# Designing a nanobody against a clostridial HicA toxin

The target is a HicA family toxin from a type II toxin-antitoxin system of Clostridia, and the sequence shown may be just one domain of it. The binder is a nanobody (VHH), numbered sequentially along its chain instead of by an antibody scheme.

Target sequence: MGEKLPVISGKDLVKFFLKNGCELKRVKGSHHVILSKFNNQIFVVPVHSNEKIDRGLLKAIIKQSGLDMDQFIDMIKV

Starting nanobody: QVQLQESGGGLVQPGGSLRLSCAASGSVSRIFVTGWYRQPPGKQREWVATIFNNGKTNYADSVKGRFAISRDNAKNTVYLQMNDLKPEDTAVYYCNAIYGGKESWGQGTQVTVSS

Structure prediction before any mutation:
């Protein structure tokens, strides 16, 4: 039964959100400020080169974006 | 690709009701989330409501308790039931779908709430 949550960099996570209709509002340092298409809330993705996002932080970001975890997992496979 | 067609708009008096429909065609099984947006005259488009493929819904505060989003999977259609309509609800209403890393918008349907 391995973990279902993928390992992903902040850079790739931002790319995922933008491909799926979210809007990049601004970049301040490492903080990419995104308007979610799914709940219309602002949330932040930290981008540090190609570093992978900590699992706890990734879960928090997905929740803030308004996606269910199952939706996120299904959407990144494409 | 996914194509979206809105319908059900019209002229209605304050306090009235309308039901908008968003019929989807094409690769409809790939839709993850469908949303309704509106653009009031001379203003920017604003979010109204969202429904996920698992049935979870979200609403803008300005419409909560008055509008209800729902889906009929057999018809591949998402509805927006609008009750207790107010003049500030006057706008072109657009549906939007996210599917497989892509986004589609409908052409819009006009809702006018006027005495």
């Amino acid at each position: 039964m391995g973990e279902k949550l993928p390992v992903i960099s902040g850079k790739d996570l931002v790319k995922f959100f933008l491909k799926n209709g979210c809007e990049l509002k601004r970049v301040k340092g490492s903080h990419h400020v995104i308007l979610s298409k799914f709940n219309n809330q602002i949330f932040v993705v930290p981008v540090h080169s190609n570093e992978k996002i900590d699992r706890g932080l990734l879960k928090a970001i997905i929740k803030q974006s308004g996606l269910d975890m199952d939706q996120f997992i299904d959407m990144i496979k494409v | 690709q996914v194509q979206l067609q809105e319908s059900g708009g019209g002229l209605v008096q304050p306090g009235g009701s309308l039901r908008l429909s968003c019929a989807a065609s094409g690769s409809v099984s790939r839709i993850f989330v469908t949303g309704w947006y509106r653009q009031p005259p001379g203003k920017q488009r604003e979010w109204v409501a969202t429904i996920f493929n698992n049935g979870k819904t979200n609403y803008a505060d300005s419409v909560k308790g008055r509008f209800a989003i729902s889906r009929d999977n057999a018809k591949n259609t998402v509805y927006l039931q609008m009750n207790d309509l107010k003049p500030e609800d006057t706008a072109v209403y657009y549906c939007n779908a996210i599917y497989g890393g892509k986004e589609s918008w409908g052409q819009g349907t006009q809702v006018t709430v006027s005495s």

The site on the target spans a helical patch at K19 and N20, a segment from K37 to N40, and a stretch from G66 to V78 that includes an acidic helix. All structures and outcomes here come from computational prediction of the interface, and none is measured. Each trial applies its substitutions to the running best and is compared with it.

## The CDR loops around the site

Trial 1 changes N to S at position 53 and N to M at position 96, and the pair is predicted to be damaging. Binder N53 (CDR2) originally only grazes target Q71, as binder N96 (CDR3) does target K37. The variant cannot be placed reliably on the target, so its contacts offer no explanation, and neither substitution can be singled out.

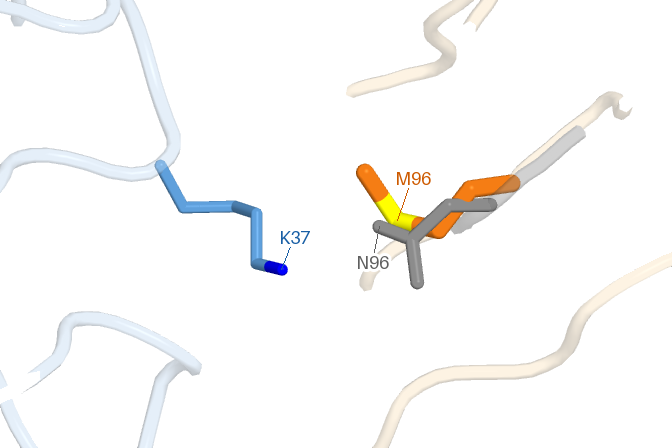
N to M at position 96 near target K37, with the old side chain in gray, the new one in orange and the target in blue. Here and below, any dashes link polar atoms that lie close in one sampled model; a bond that most other predictions lack is treated as absent in the text.

Trial 2 makes two CDR3 substitutions, I to T at position 98 and G to Y at position 101. The result is less likely to bind, by the model. Binder T98 keeps isoleucine's contact with target N20 but trades packing against target K37 for a hydrogen bond. Binder Y101 leans on target K19 and N20, without the backbone hydrogen bond that glycine makes to N20. Binder F32 and Y37 also lose packing, which suggests that the new contacts come at the cost of the wider fit.

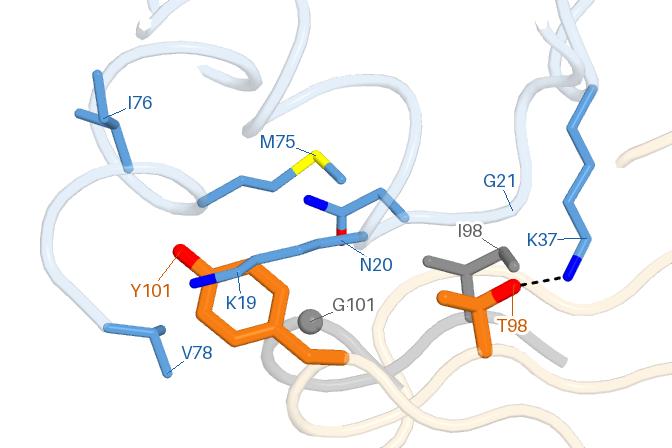
I to T at position 98 and G to Y at position 101, with target K19, N20 and K37.

In trial 3, F to G at position 32 with G to K at position 101 is predicted to be severely damaging. No dependable bound structure emerges. Glycine removes the CDR1 ring that rests on target D74 and M75, while lysine brings a positive charge near target K19. Either could be responsible.

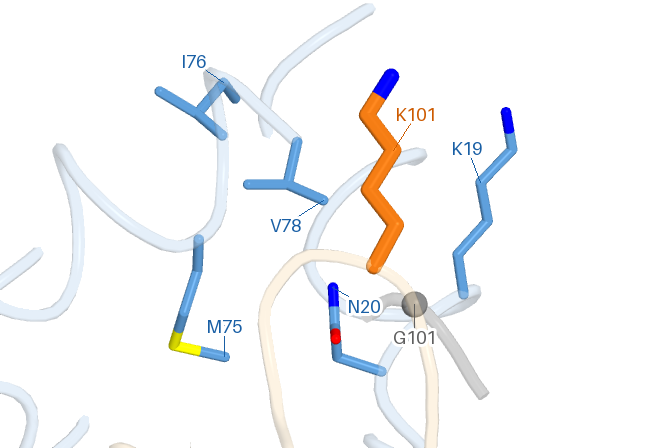
G to K at position 101, with target K19 and N20.

Trial 4 tests N to L at position 53 alone, and the model finds it less likely to bind. Its placement on the target is uncertain. Although the asparagine only brushes target Q71, a nonpolar side chain may be a poor neighbor for that amide.

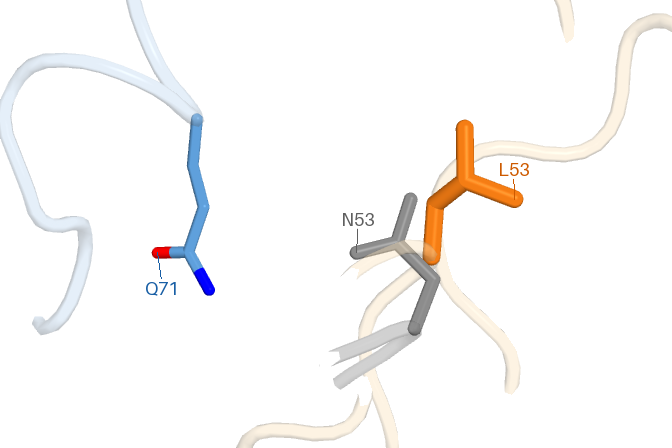
N to L at position 53, beside target Q71.

F to W at position 32, in trial 5, is predicted to be tolerated, with no clear gain. The larger ring keeps the packing against target D74 and M75 and extends to V78, but binder G101 loses its backbone hydrogen bond to target N20. These effects may cancel, and F32 stays.

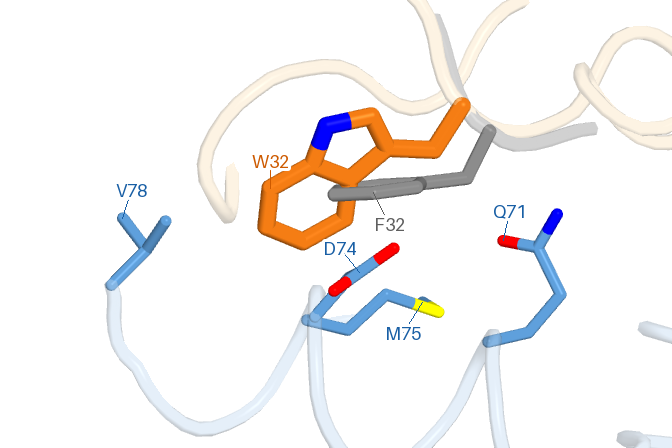
F to W at position 32, with target D74, M75 and V78.

## Charged residues at the edges

Trial 6 combines N to Y at position 54 with E to N at position 103 and is far less likely to bind, by the model. In the running best, binder N54 hydrogen-bonds to target D68, and binder E103 forms a salt bridge with target K37. The variant has no trustworthy pose. Losing the charge pair is a plausible cause, as is the bulky tyrosine.

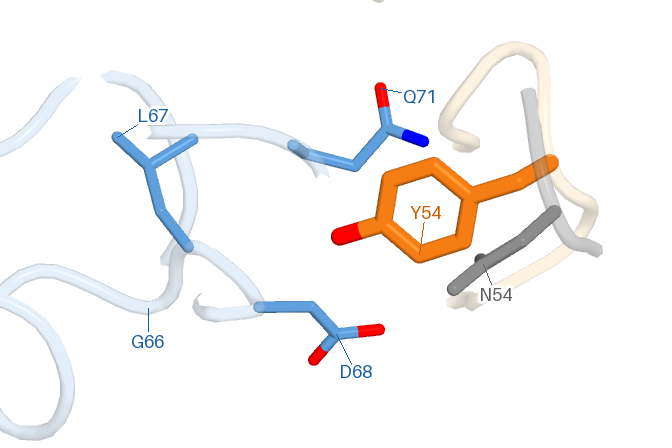
N to Y at position 54, with target D68 and Q71.

Trial 7, K to R at position 56 in CDR2, is predicted to be advantageous. Arginine keeps lysine's salt bridge with target D68 and adds hydrogen bonds to target Q71 and the backbone of G66. Its broad guanidinium group can donate in several directions, which probably suits this cluster of acceptors. R56 joins the running best.

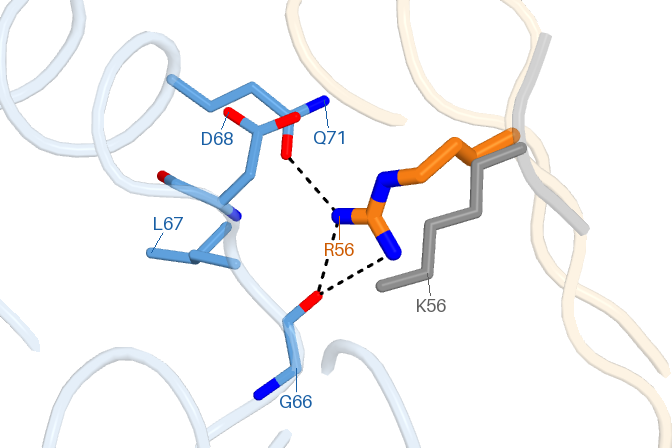
K to R at position 56, with target G66, D68 and Q71.

The same exchange in CDR3, K to R at position 102, is predicted to be tolerated but neutral in trial 8. Both side chains make only glancing contact with target K19, so arginine appears to have little to work with. K102 stays.

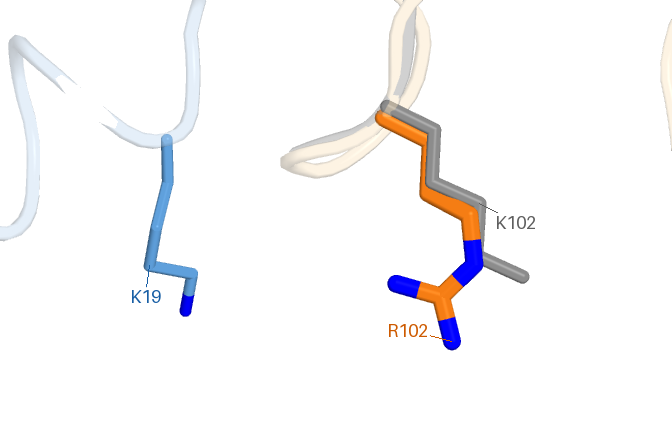
K to R at position 102, near target K19.

## The central face, from target K37 to the acidic helix

Trial 9 changes T to Y at position 50 and N to R at position 54, both in CDR2. This design is more likely to bind, by the model. Binder T50 scarcely reaches target K37 and F38, whereas Y50 lies against K37. Binder R54 gives up asparagine's hydrogen bond to target D68, settles along D70 and Q71, and forms a salt bridge with D74.

Binder W47 also gains a hydrogen bond to the target K37 backbone, while binder R56 loses its salt bridge and G101 its bond to target N20. Fuller packing and a charge suited to the acidic helix may both help. Both substitutions are carried forward.

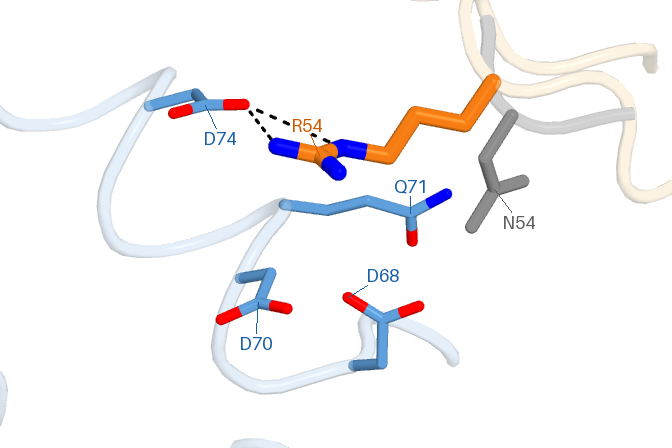
N to R at position 54, with target D68, D70, Q71 and D74.

Trial 10 makes F to N at position 32, Y to R at position 50 and F to V at position 52. Together they are predicted to be highly damaging, and the binder's position is left unresolved. The rings they remove cover much of the site: binder F32 meets target D74 and M75, Y50 meets target K37, and F52 meets target F38, L67 and Q71. Lost packing is a likely cause, and arginine beside target K37 may add repulsion.

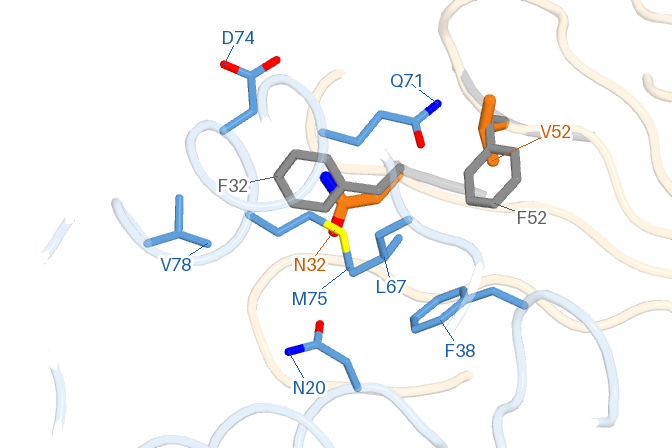
F to N at position 32 and F to V at position 52, laid onto the earlier design's pose, with target F38, L67, D74 and M75.

With N to Y at position 96, trial 11 is much less likely to bind, by the model. In the running best, binder N96 hydrogen-bonds to target K37, but tyrosine makes only slight contact. Binder Y37, W47 and Y50 also lose interactions with that lysine. Y50 turns to target F38 and G66 instead, and binder R56 regains target D68, without making up the loss. The bulky ring seems to disrupt the arrangement that holds K37.

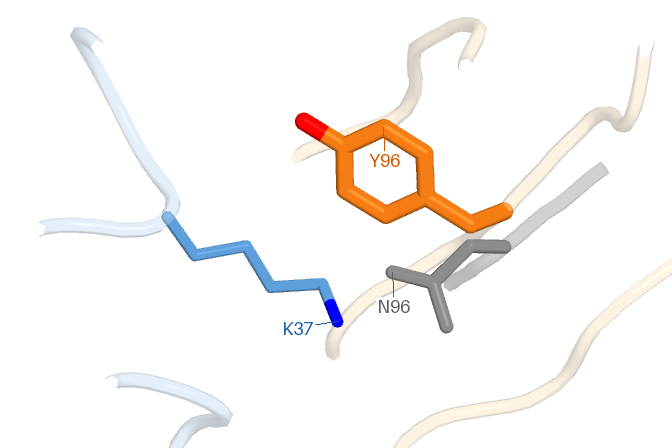
N to Y at position 96, beside target K37.

Trial 12 pairs F to T at position 52 with I to N at position 98, for a strongly damaging predicted effect. Binder T52 still touches target Q71 but no longer F38 or L67. Binder N98 gains a hydrogen bond to the target N20 backbone and loses contact with target K37, and binder Y37 loses its hydrogen bond to that lysine. As in trial 2, new polar contacts seem not to repay lost packing.

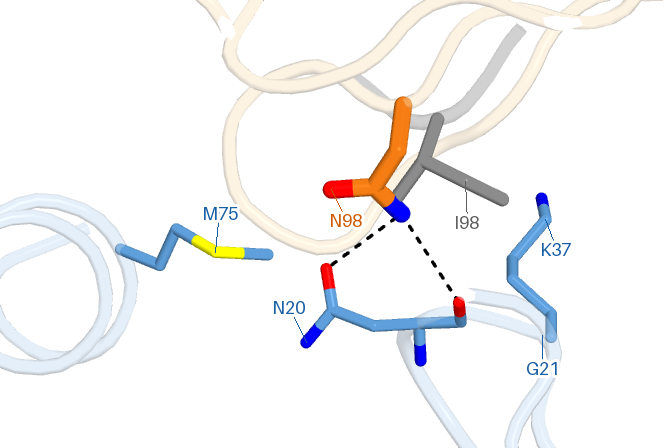
I to N at position 98, with target N20 and K37.

Trial 13, F to L at position 52 alone, is more likely to bind, by the model. Leucine stays against target L67 and Q71 but lets go of F38. Binder R56 recovers its salt bridge with target D68 and drops its bond to G66. A somewhat smaller side chain that is still hydrophobic may let CDR2 seat better, though the contacts do not fully explain the gain. L52 enters the running best.

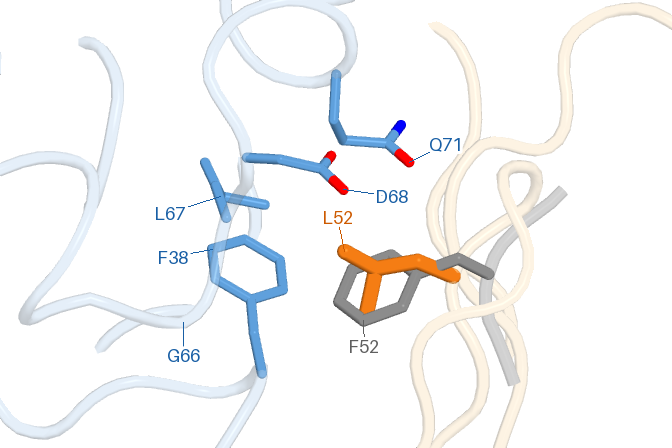
F to L at position 52, with target F38, L67 and Q71.

Trial 14 introduces N to Q at position 53 and G to D at position 101, which are predicted to be very damaging. By now binder N53 hydrogen-bonds to target Q71, while binder G101 only skims target K19 and N20. The variant yields no reliable complex. Glutamine may be too long for that bond, or the CDR3 loop may need glycine's flexibility.

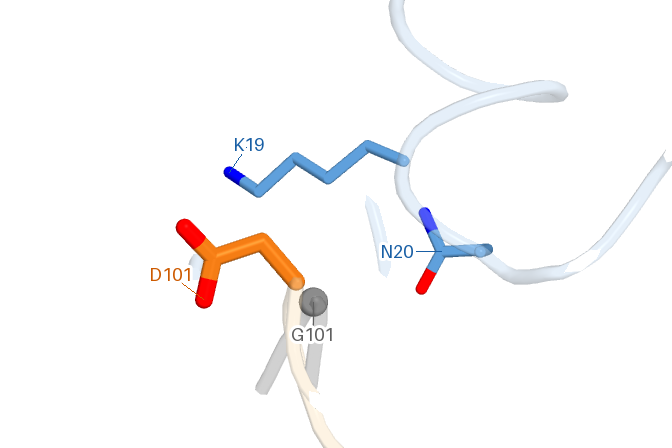
G to D at position 101, laid onto the earlier design's pose, with target K19 and N20.

In trial 15, Y to H at position 50 accompanies G to D at position 101, and the design is far less likely to bind, by the model. Again the pose is uncertain. Histidine offers less surface than tyrosine for covering target K37. The aspartate shared with trial 14 is also suspect, despite the nearby positive charge of target K19, but it is never tested alone.

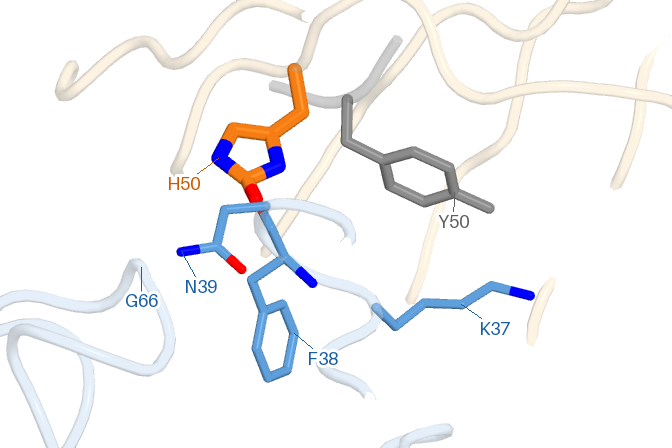
Y to H at position 50, with target K37 and F38.

## CDR1 and CDR2 around target F38 and Q71

Trial 16 changes F to W at position 32 and V to A at position 33, a combination predicted to be advantageous. Binder W32 covers target D74, M75 and V78, as F32 does in the running best, and adds a backbone hydrogen bond to target Q71. Binder A33 keeps valine's contact with target F38. Binder L52 now reaches F38 too, and the backbone of binder R54 bonds to Q71.

Tryptophan alone is neutral in trial 5, so the smaller neighbor may make room for a closer fit, although the intervening CDR2 changes could also matter. Both substitutions are kept.

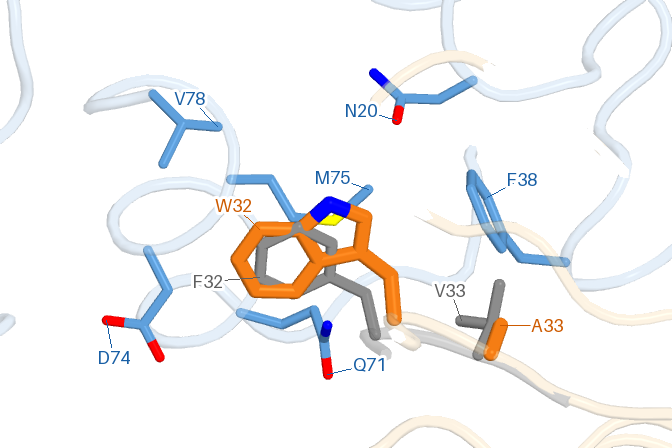
F to W at position 32 and V to A at position 33, with target F38, Q71, D74, M75 and V78.

Trial 17 restores two starting residues, W to F at position 32 and R to N at position 54. The reversal is predicted to be tolerated, leaving the design about level. Binder F32 retains target D74 and M75 but loses V78 and Q71. Binder N54 replaces the salt bridge to target D74 with hydrogen bonding to D68 and Q71, and binder G101 regains its bond to target N20. Neither W32 nor R54 therefore appears essential, though both remain in the running best.

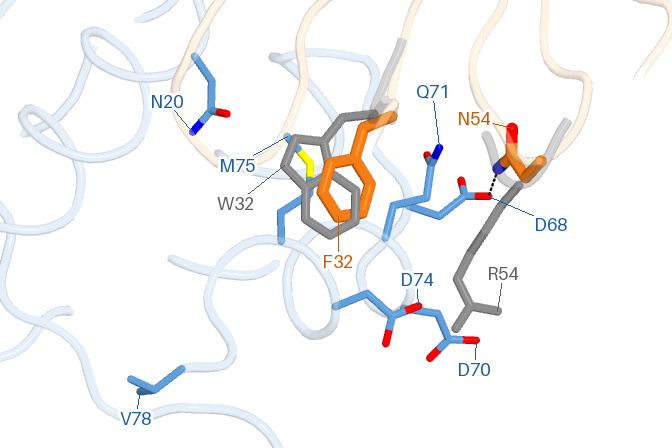
W to F at position 32 and R to N at position 54, with target D68, Q71, D74, M75 and V78.

Trial 18 makes V to T at position 28, N to S at position 53 and N to S at position 58. By the model, the result is more likely to bind. Binder position 28, in CDR1, has no lasting target contact either way. Binder S53 hydrogen-bonds to target Q71 through both side chain and backbone, while binder W32 loses its own bond to Q71. Binder S58 stays against target N39 but gives up asparagine's bond to the F38 backbone.

The shorter serine may draw CDR2 closer to Q71. However, S53 also appears in the unfavorable pair of trial 1, and no substitution is isolated here. All three are carried forward.

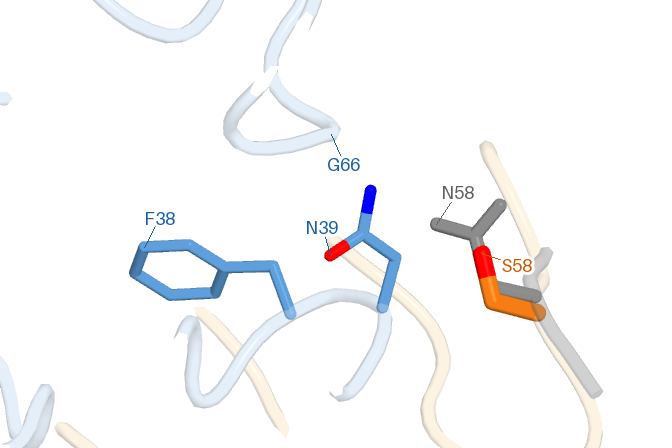
N to S at position 58, with target F38 and N39.

## The overall best design

The design from trial 18 is the overall best. It is far more likely to bind than the starting nanobody, by the model, and its interface is predicted with confidence. Its new residues are T28, W32, A33, Y50, L52, S53, R54, R56 and S58. R56 makes no steady contact in this structure, despite its earlier gain.

Final nanobody: QVQLQESGGGLVQPGGSLRLSCAASGSTSRIWATGWYRQPPGKQREWVAYILSRGRTSYADSVKGRFAISRDNAKNTVYLQMNDLKPEDTAVYYCNAIYGGKESWGQGTQVTVSS

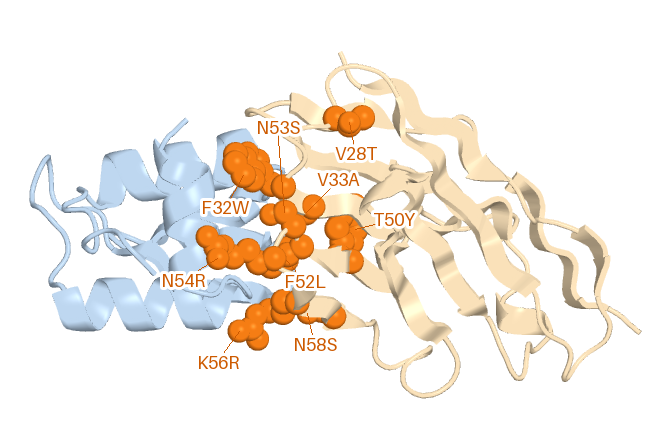
The final complex, with the target in pale blue, the binder in pale orange and side chains that differ from the start as orange spheres.

## What the target wants from a binder

The predictions favor enclosing target K37. Binder Y37, Y50 and I98 pack around it, Y37 and N96 hydrogen-bond to it, W47 holds its backbone, and E103 supplies the opposite charge.

They also favor hydrophobic cover across the site: phenylalanine or tryptophan at binder position 32 over target D74 and M75, leucine at 52 against target F38, L67 and Q71, and a small residue at 33 alongside W32. Target Q71 suits a small polar residue at binder position 53. Along the acidic stretch, the model accepts arginine or asparagine at binder position 54 and prefers arginine to lysine at 56.

The clearest things to avoid are tyrosine at binder position 96 and leucine at 53, each predicted to be damaging alone. Designs also fare worse when they lose the ring at 32, put threonine or valine at 52, make 98 polar, or replace Y50, G101 or E103. Those changes occur only in combination, so their individual costs remain uncertain.